# Substitutions in a nanobody against a phosphatase-like domain

The target is a beta-lactamase hydrolase-like protein phosphatase-like domain-containing protein from Alphaproteobacteria: MDIRQIVEGFAAAPQLAPAEMAEAAAMGFRTILCNRPDGEQPGQPDAAEMEAAARAAGMEFRYLPVFPGAFPGDLIAGMQDALAECDTPILAYCRSGTRSTMLWALAEADKRPVGEIVEAGNRGGYDLQSLVPFLTARS

The starting binder is a 117-residue nanobody: EVQLVESGGGLVQPGRSLTLSCAASGSIFESSIMGWYRQAPGKQRELVAAIYNRVTYYADSVKGRFTISRDNAKNSIYLQMNSLRPEDTALYYCARLSDDGLVPDYWGQGTQVTVSS

The two are predicted to dock like this:
């Protein structure tokens, strides 16, 4: 697994496999957050398959699909709810981890300075520079 | 370089349908993120619908009424707009979005849709 630590309690990753859910639990993750819409590419595990594997490994699972570049207010609010309600640490994934990190950033923009958010993304290897105007508008 | 040309706008009565077309003068790849935006008077430009590979996105205000589609052979995308309402009145823009989908790389000139009650 290619785990990208963003902040304490939240990490992002590229697409995960059902077989990797036991490893994620062994690493101490308590929640899996799927940000990749079902059917995006052939051969992609469906969210239902990922959920079954995550729950079999004793983790919570949330499905919050993100279309690239589309961050409507209800999606951001749903992410804020997940960050507040789910057991930590949370492991979120999409195709590359970029959308998961961006949604996290937007959900945290009212709580953290924009520079801190961008630096957190950079530590995980995600360049959030193009998101800065959107983060600034929410901070 | 990509140039995008919208067509199909006009004046329609509430409850009627329109199909918007967007023809590109460059390549539209299946892996490109393409979208329709609209700007009502006094409001900011908003994403209405988008298409990327096999997935689509719709703003809540248009779900169930609007359908985006792509025809790679004609290098075109479409927006089928059904059950039009006065609130759908806006200038509609076709766009190709950056790889992360956050900002459009290319915009069309826009086509006006007016739904008069």
């Amino acid at each position: 697994m290619d785990i990208r630590q963003i902040v304490e309690g939240f990490a992002a990753a590229p697409q995960l496999a059902p077989a990797e859910m036991a490893e994620a639990a062994a690493m101490g993750f308590r929640t899996i957050l799927c940000n990749r819409p079902d059917g995006e590419q052939p051969g992609q595990p469906d969210a239902a398959e990922m959920e079954a594997a995550a729950r079999a490994a004793g983790m919570e699972f949330r499905y919050l699909p993100v279309f690239p570049g589309a961050f409507p207010g209800d999606l951001i609010a749903g992410m804020q709810d997940a960050l507040a309600e789910c057991d930590t640490p949370i492991l979120a994934y999409c195709r590359s981890g970029t959308r998961s990190t961006m949604l996290w950033a937007l959900a945290e923009a009212d709580k953290r300075p924009v520079g801190e958010i961008v630096e957190a993304g950079n530590r995980g290897g995600y360049d959030l520079q193009s998101l800065v105007p959107f983060l600034t508008a929410r901070s | 370089e990509v140039q995008l040309v919208e067509s199909g706008g006009g004046l329609v009565q509430p409850g009627r349908s329109l199909t918007l077309s967007c023809a590109a003068s460059g390549s539209i790849f299946e892996s490109s993120i393409m979208g329709w935006y609209r700007q009502a008077p006094g409001k900011q430009r908003e994403l209405v619908a988008a298409i990327y590979n096999r997935v689509t996105y719709y703003a809540d205000s248009v779900k169930g009424r609007f359908t985006i589609s792509r025809d790679n052979a004609k290098n075109s995308i479409y927006l089928q707009m059904n059950s039009l309402r006065p609130e759908d009145t806006a200038l509609y823009y076709c766009a190709r979005l950056s790889d992360d989908g956050l900002v459009p790389d290319y915009w069309g000139q826009g086509t006006q849709v007016t739904v008069s009650s």

The target site includes a loop around Gly39 and Glu40, a largely nonpolar loop from Phe67 to Phe71, basic Arg95, and helices bearing Met102, Leu131 and Phe134. Initially, the binder's CDR1 and CDR2 gather around target Phe67, while CDR3 reaches the helices.

All structures and outcomes here are computed; none comes from an assay. Each design is compared with the parent sequence, the best so far. Numbering is sequential along each chain, not an antibody scheme, and residues belong to the binder unless marked as the target's.

## Design 1

Is predicted binding enhanced by p.Tyr52Phe with p.Tyr57Glu?

Result: No, it is greatly diminished. In the parent sequence, Tyr52 lies against target Glu40, Phe67 and Pro68, and Tyr57 against target Phe67 and Ala70. The variant cannot be placed reliably. Putting a charge beside nonpolar groups plausibly costs more than removing a hydroxyl, but the substitutions are not separated.

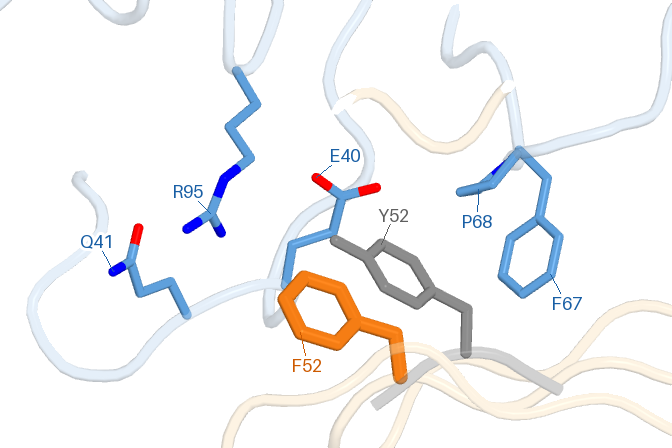
Position 52 in p.Tyr52Phe, old side chain gray and new orange, with target Glu40, Phe67 and Pro68 in blue. In every panel, a dashed line is a polar contact in that particular model; only those that persist from model to model count as bonds in the text.

## Design 2

If a variant with p.Tyr57Leu and p.Leu102Ala were built, would it beat the parent sequence?

Result: Probably not; it is predicted to fall far short. No dependable binding arrangement emerges. Position 57 loses its ring, and alanine is probably too short to replace Leu102 among target Phe71, Met102, Ser130 and Leu131. Either loss could matter.

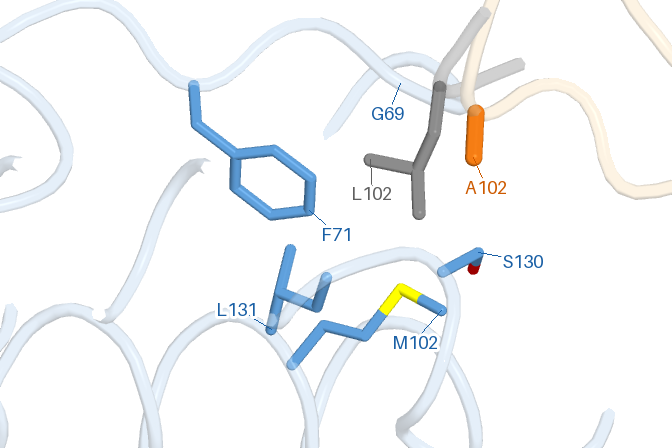
The p.Leu102Ala site, overlaid on the earlier pose, with target Phe71, Met102 and Leu131.

## Design 3

Is combining p.Ala50Leu, p.Tyr57Val and p.Val103Trp an upgrade for binding?

Result: No, it is a large predicted downgrade. Ala50 and Tyr57 both meet target Phe67 in the parent sequence, whereas Val103 has no consistent partner. Leucine might crowd that ring and valine leave it uncovered, but the variant's placement is too uncertain to tell.

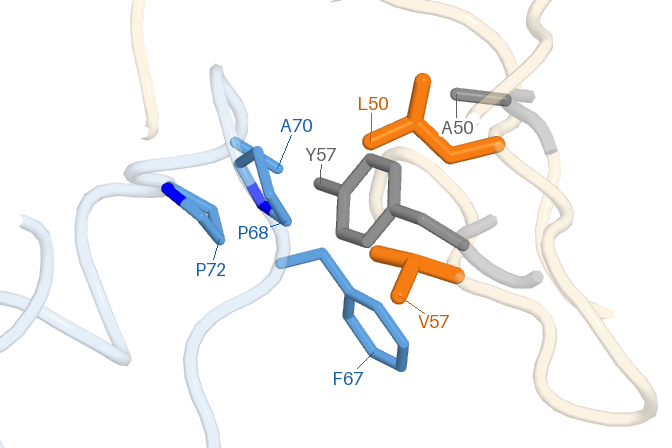
The p.Tyr57Val and p.Ala50Leu sites with target Phe67, Pro68 and Ala70.

## Design 4

Up, down or flat: how does p.Ile33Val affect modelled binding?

Result: Up. Valine, one carbon smaller, keeps isoleucine's contacts with target Phe67 and Pro68. Elsewhere, Asn53 gains contact with target Glu40, Val55 with target Gly39, and Asp99 with target Arg95, although Asp100 loses a backbone hydrogen bond to target Gly69. The smaller side chain may let the loops settle differently. The substitution is carried forward.

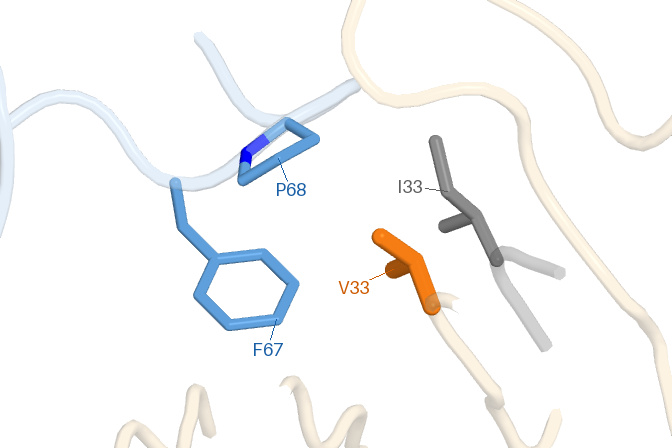
The p.Ile33Val site with target Phe67 and Pro68.

## Design 5

Should we expect p.Val55Ala with p.Thr56Ile to boost binding?

Result: Yes, a boost is predicted. Val55 touches target Pro37, Gly39, Glu40 and Phe67; alanine keeps only the last. Position 56 just grazes target Phe67 either way. Arg54 now rests on target Gly39 and forms a backbone hydrogen bond with it, suggesting that less bulk lets the backbones approach. Neither substitution is isolated, and both are kept.

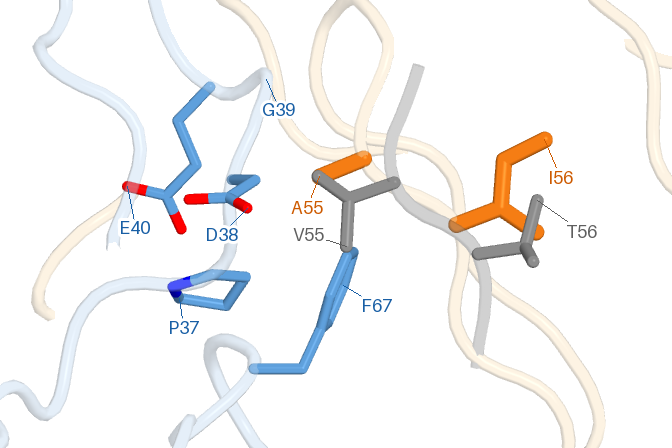
The p.Val55Ala and p.Thr56Ile sites with target Gly39, Glu40 and Phe67.

## Design 6

Is predicted binding enhanced by p.Val103Phe?

Result: No, it is essentially unaltered. Phenylalanine reaches target Phe134, where valine has no lasting contact. Pairing aromatic rings is chemically reasonable, but brings no clear gain here, and the parent sequence stands.

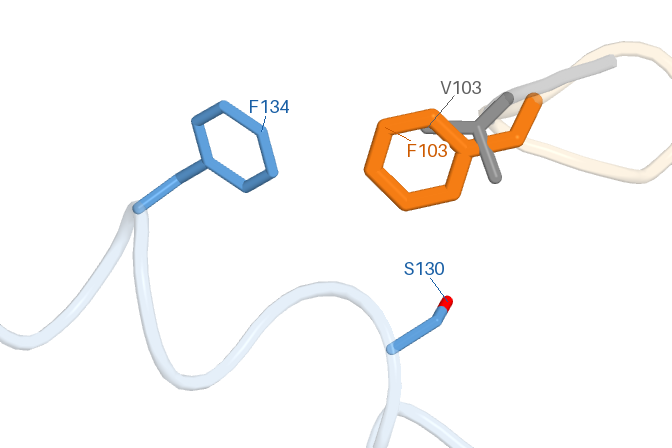
The p.Val103Phe site with target Ser130 and Phe134.

## Design 7

Would a variant built with p.Asp99Arg and p.Val103Phe outbind the parent sequence?

Result: Probably not; computed binding is far weaker. Phe103 again meets target Phe134, and Gly101 gains a backbone hydrogen bond to target Gly69. However, the salt bridge from Asp99 to target Arg95 gives way to neighbouring positive charges. Since p.Val103Phe alone is neutral, arginine is the likely cause.

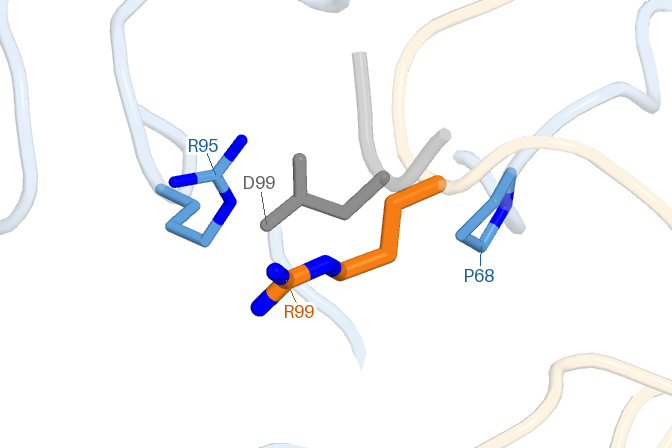
The p.Asp99Arg site with target Pro68 and Arg95.

## Design 8

Is p.Ala55Met with p.Tyr57Trp an upgrade for binding?

Result: No, it is a steep predicted downgrade. Tryptophan preserves tyrosine's contacts with target Phe67 and Ala70. Methionine adds contacts with target Pro37 and Glu40, but Asn53 leaves target Glu40, and Arg54 loses both its packing and its backbone bond with target Gly39. Bulk at 55 may wedge the loops apart.

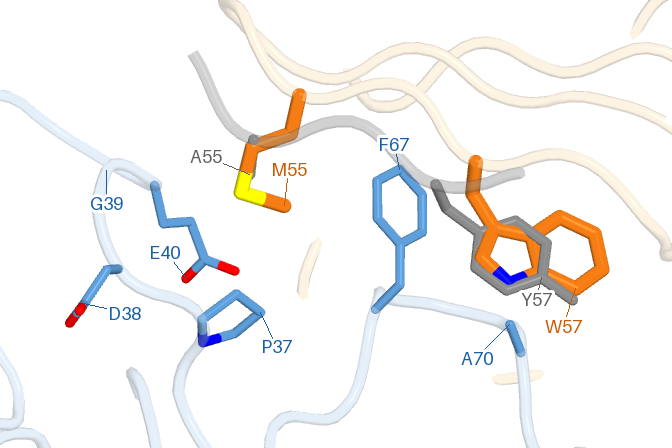
The p.Ala55Met and p.Tyr57Trp sites with target Pro37, Glu40, Phe67 and Ala70.

## Design 9

Up, down or flat: how does p.Asp99Arg alone affect modelled binding?

Result: Down, sharply. Aspartate lies against target Arg95 and pairs with its charge; arginine brings a like charge close instead. Lost attraction and added repulsion probably explain the decline in this background.

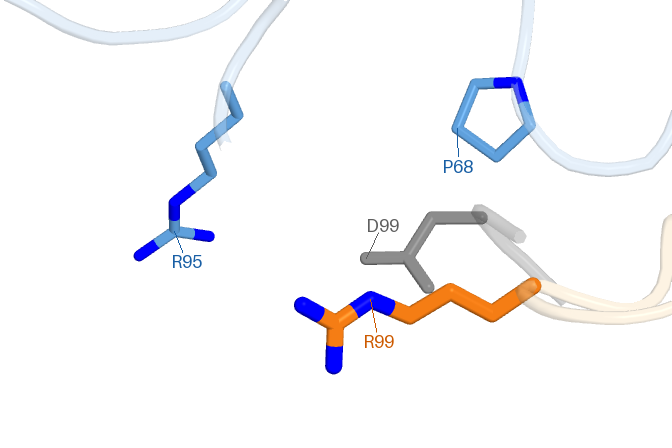
The p.Asp99Arg site with target Pro68 and Arg95, the old binder overlaid on the new pose.

## Design 10

Should we expect p.Ser32Asp with p.Asp99Arg to boost binding?

Result: No, expect a decline. Arg99 still faces target Arg95, and neither serine nor aspartate at 32 holds a target contact. The drop is milder than with arginine alone, perhaps because the added acid offsets some positive charge, though no direct contact explains it.

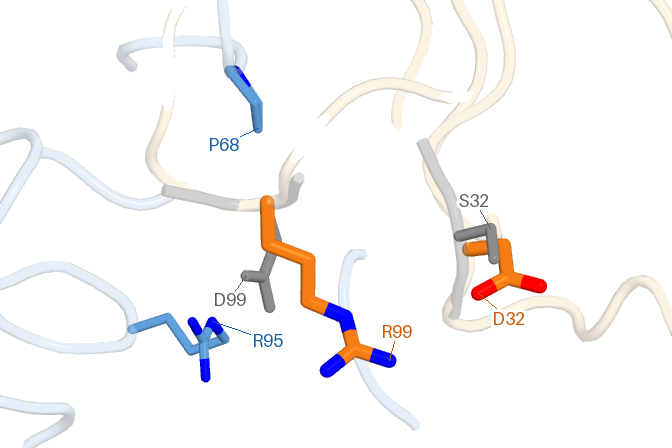
The p.Asp99Arg and p.Ser32Asp sites with target Pro68 and Arg95.

## Design 11

Is predicted binding enhanced by p.Tyr57Trp alone?

Result: No, it is essentially unaltered. Either aromatic side chain covers target Phe67 and Ala70, and Tyr57 stays. This points to Met55, alone or together with tryptophan, as the liability in design 8.

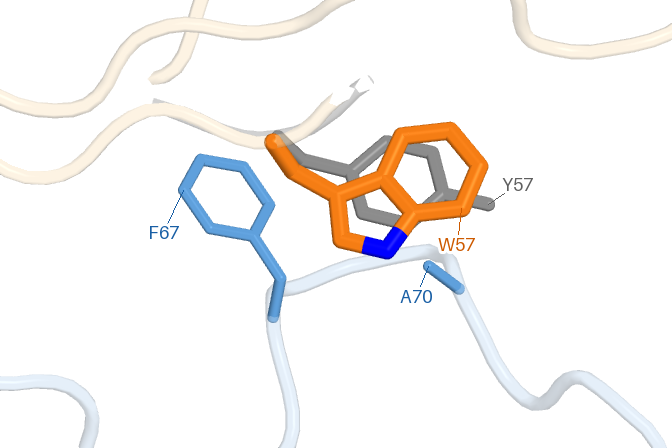
The p.Tyr57Trp site with target Phe67 and Ala70.

## Design 12

If built, would a variant with p.Arg54Tyr and p.Tyr57Asn beat the parent sequence?

Result: Probably not; it is expected to bind much less well, and its position on the target is unresolved. Small, polar asparagine seems a poor replacement for a ring against target Phe67. Replacing Arg54 could also disturb the backbone pairing with target Gly39.

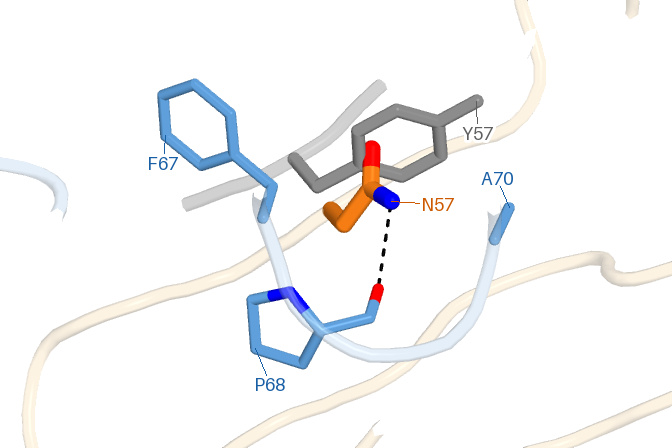
The p.Tyr57Asn site with target Phe67, Pro68 and Ala70.

## Design 13

Is combining p.Tyr52Ile, p.Leu97Ile and p.Asp99Arg an upgrade for binding?

Result: No, the prediction is a sideways move. Ile52 keeps target Glu40 and Phe67 but loses target Pro68, which Ile97 now contacts more fully than leucine does. Arg99 leans on target Arg95 despite their charges. Asn53 shifts its hydrogen bond from the backbone of target Glu40 to that of target Gly39 and touches target Pro42, while Gly101 bonds to target Gly69. These adjustments may offset arginine's cost. Nothing is carried forward.

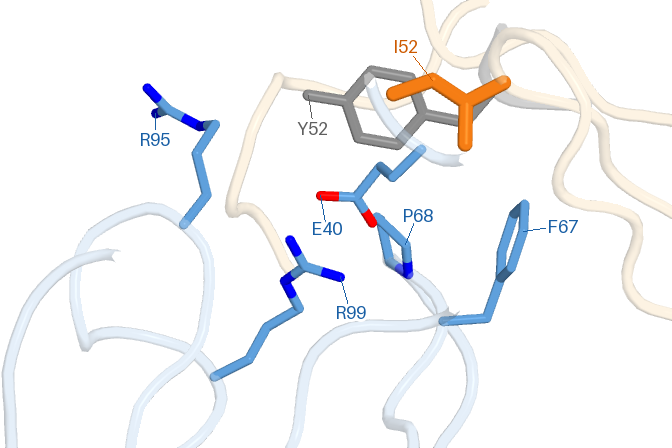
The p.Tyr52Ile site with target Glu40, Phe67 and Pro68.

## Design 14

Up, down or flat: how does p.Tyr52Leu with p.Asp99Glu affect modelled binding?

Result: Flat. Glutamate, though longer, preserves the packing and salt bridge with target Arg95. Leucine keeps target Glu40 and Phe67 but gives up target Pro68, while Asn53 gains a hydrogen bond to target Gly39. Position 52 apparently need not be aromatic. The parent sequence stands.

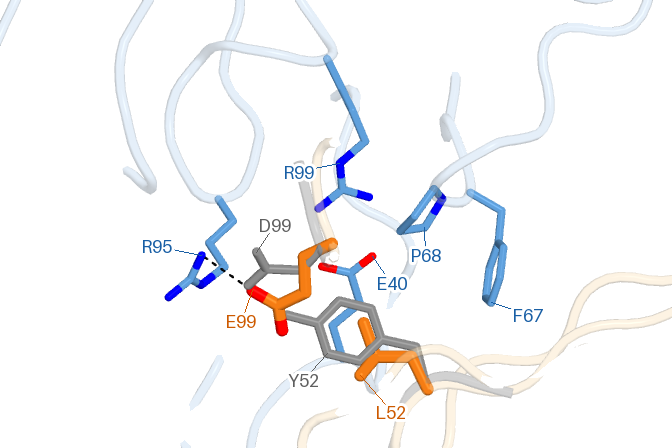
The p.Tyr52Leu and p.Asp99Glu sites with target Glu40, Phe67 and Arg95.

## Design 15

Should we expect p.Ser98Glu, p.Asp99Arg and p.Val103Phe together to boost binding?

Result: Yes, a boost is predicted. Arg99 lies against target Arg95, like charges notwithstanding, and Phe103 meets target Phe134. Only Glu98 distinguishes this from design 7, so it accounts for the reversal in this background. Its contacts do not show why: like serine, it merely brushes target Pro68. Its negative charge may ease repulsion between the arginines. All three substitutions are kept.

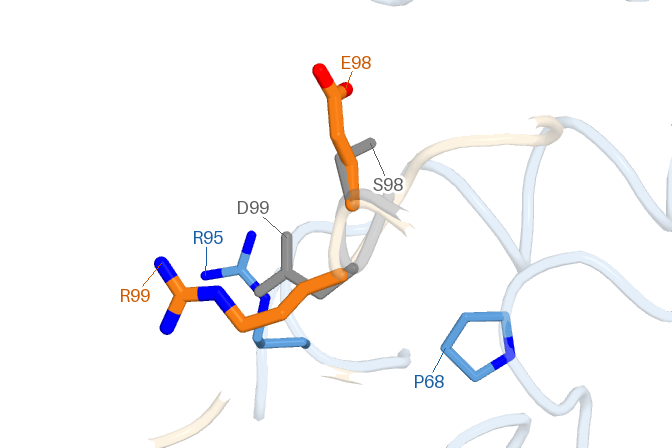
The p.Asp99Arg and p.Ser98Glu sites with target Pro68 and Arg95.

## Design 16

Is predicted binding enhanced by combining p.Val33Ile, p.Asn53Ser and p.Ala55Ile?

Result: No, it is greatly diminished. Ile33 retains valine's partners but undoes an earlier improvement. Ser53 stays against target Glu40 and hydrogen-bonds to target Gly39. Ile55 spreads onto target Pro37 and Glu40, while Arg54 loses its hold on target Gly39. This echoes Met55 and suggests crowding, though the substitutions are not separated.

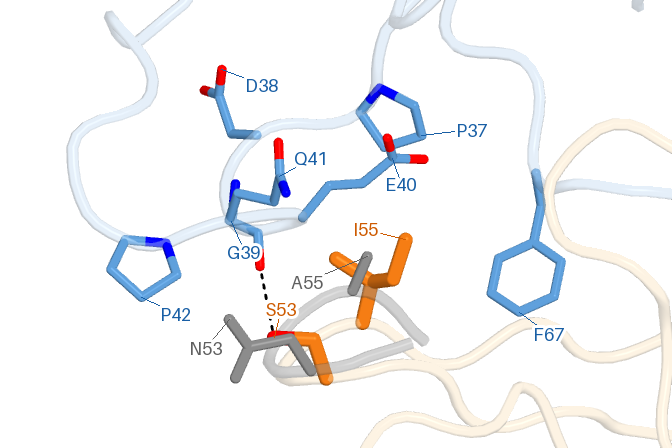
The p.Ala55Ile and p.Asn53Ser sites with target Pro37, Gly39, Glu40 and Phe67.

## Design 17

Would a variant built with p.Tyr52Trp, p.Tyr57Gly and p.Leu102Ile outbind the parent sequence?

Result: Probably not; it is predicted to fall far behind. Trp52 trades target Phe67 for target Arg95, and Ile102 exchanges target Leu131 and Phe134 for target Arg99 and Met102. Gly57 scarcely reaches target Phe67, which also loses contact with binder Val33, Ala50 and Ala55. New contacts elsewhere apparently cannot make up for uncovering that ring.

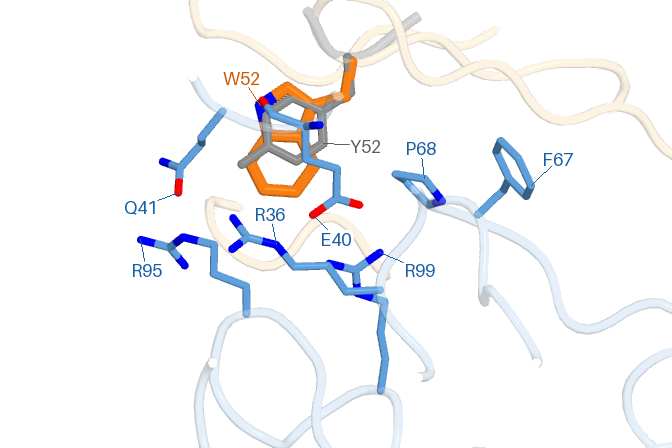
The p.Tyr52Trp site with target Glu40, Phe67, Pro68 and Arg95.

## Design 18

Is p.Tyr52Leu with p.Phe103Tyr an upgrade for binding?

Result: No, it is a predicted sideways move. Tyr103 keeps the contact with target Phe134. Leu52 again loses target Pro68, perhaps balanced by new hydrogen bonds from Asn53 and Ala55 to the backbone of target Gly39. Neither substitution is kept.

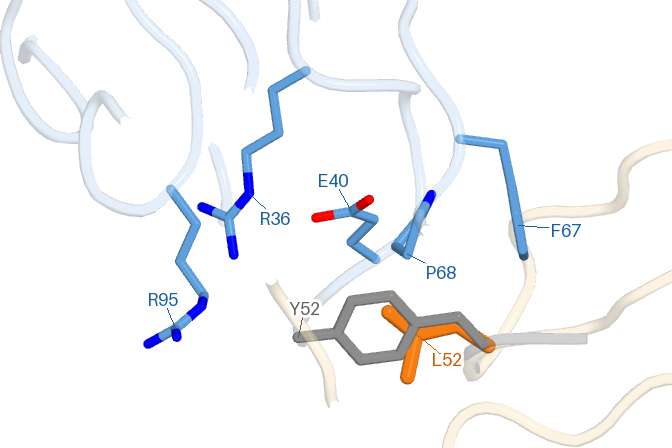
The p.Tyr52Leu site with target Glu40, Phe67 and Pro68.

## What the target wants

Design 15 is the best overall, with far better predicted binding than the start and a confidently modelled interface. It carries p.Ile33Val, p.Val55Ala, p.Thr56Ile, p.Ser98Glu, p.Asp99Arg and p.Val103Phe.

Its sequence is: EVQLVESGGGLVQPGRSLTLSCAASGSIFESSVMGWYRQAPGKQRELVAAIYNRAIYYADSVKGRFTISRDNAKNSIYLQMNSLRPEDTALYYCARLERDGLFPDYWGQGTQVTVSS

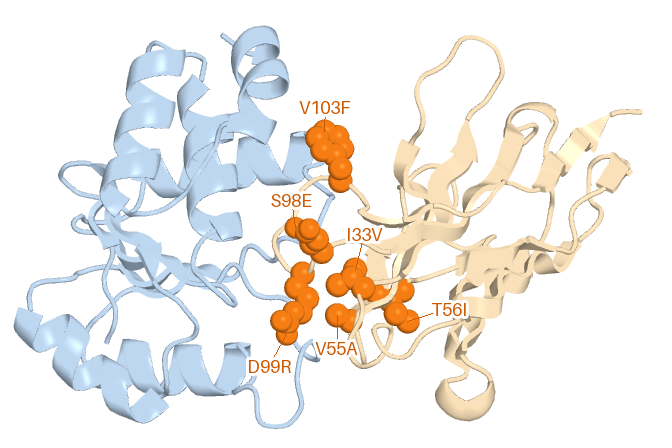
The final complex, target pale blue and binder pale orange, with side chains changed from the start as orange spheres.

The predictions favor surrounding target Phe67 with binder Val33, Ala50, Tyr52, Ala55 and Tyr57. Valine is preferred to isoleucine at 33. Position 52 accepts leucine or isoleucine in the combinations tried, and 57 accepts tryptophan. A small residue at 55 appears to let the Arg54 backbone pair with target Gly39.

In CDR3, the favored design sets hydrophobic Leu102 against target Phe71, Leu131 and Phe134, with an aromatic ring at 103 that adds little alone. Acidic Asp100, never varied, forms salt bridges with target Arg95 and target Arg99. Binder position 99 suits an acid, or arginine with compensating changes, most successfully Glu98 in the presence of Phe103.

The predictions argue against uncompensated positive charge near target Arg95. They also discourage bulk at 55, a nonaromatic residue at 57 and replacing Leu102, although those warnings rest on designs with several substitutions at once.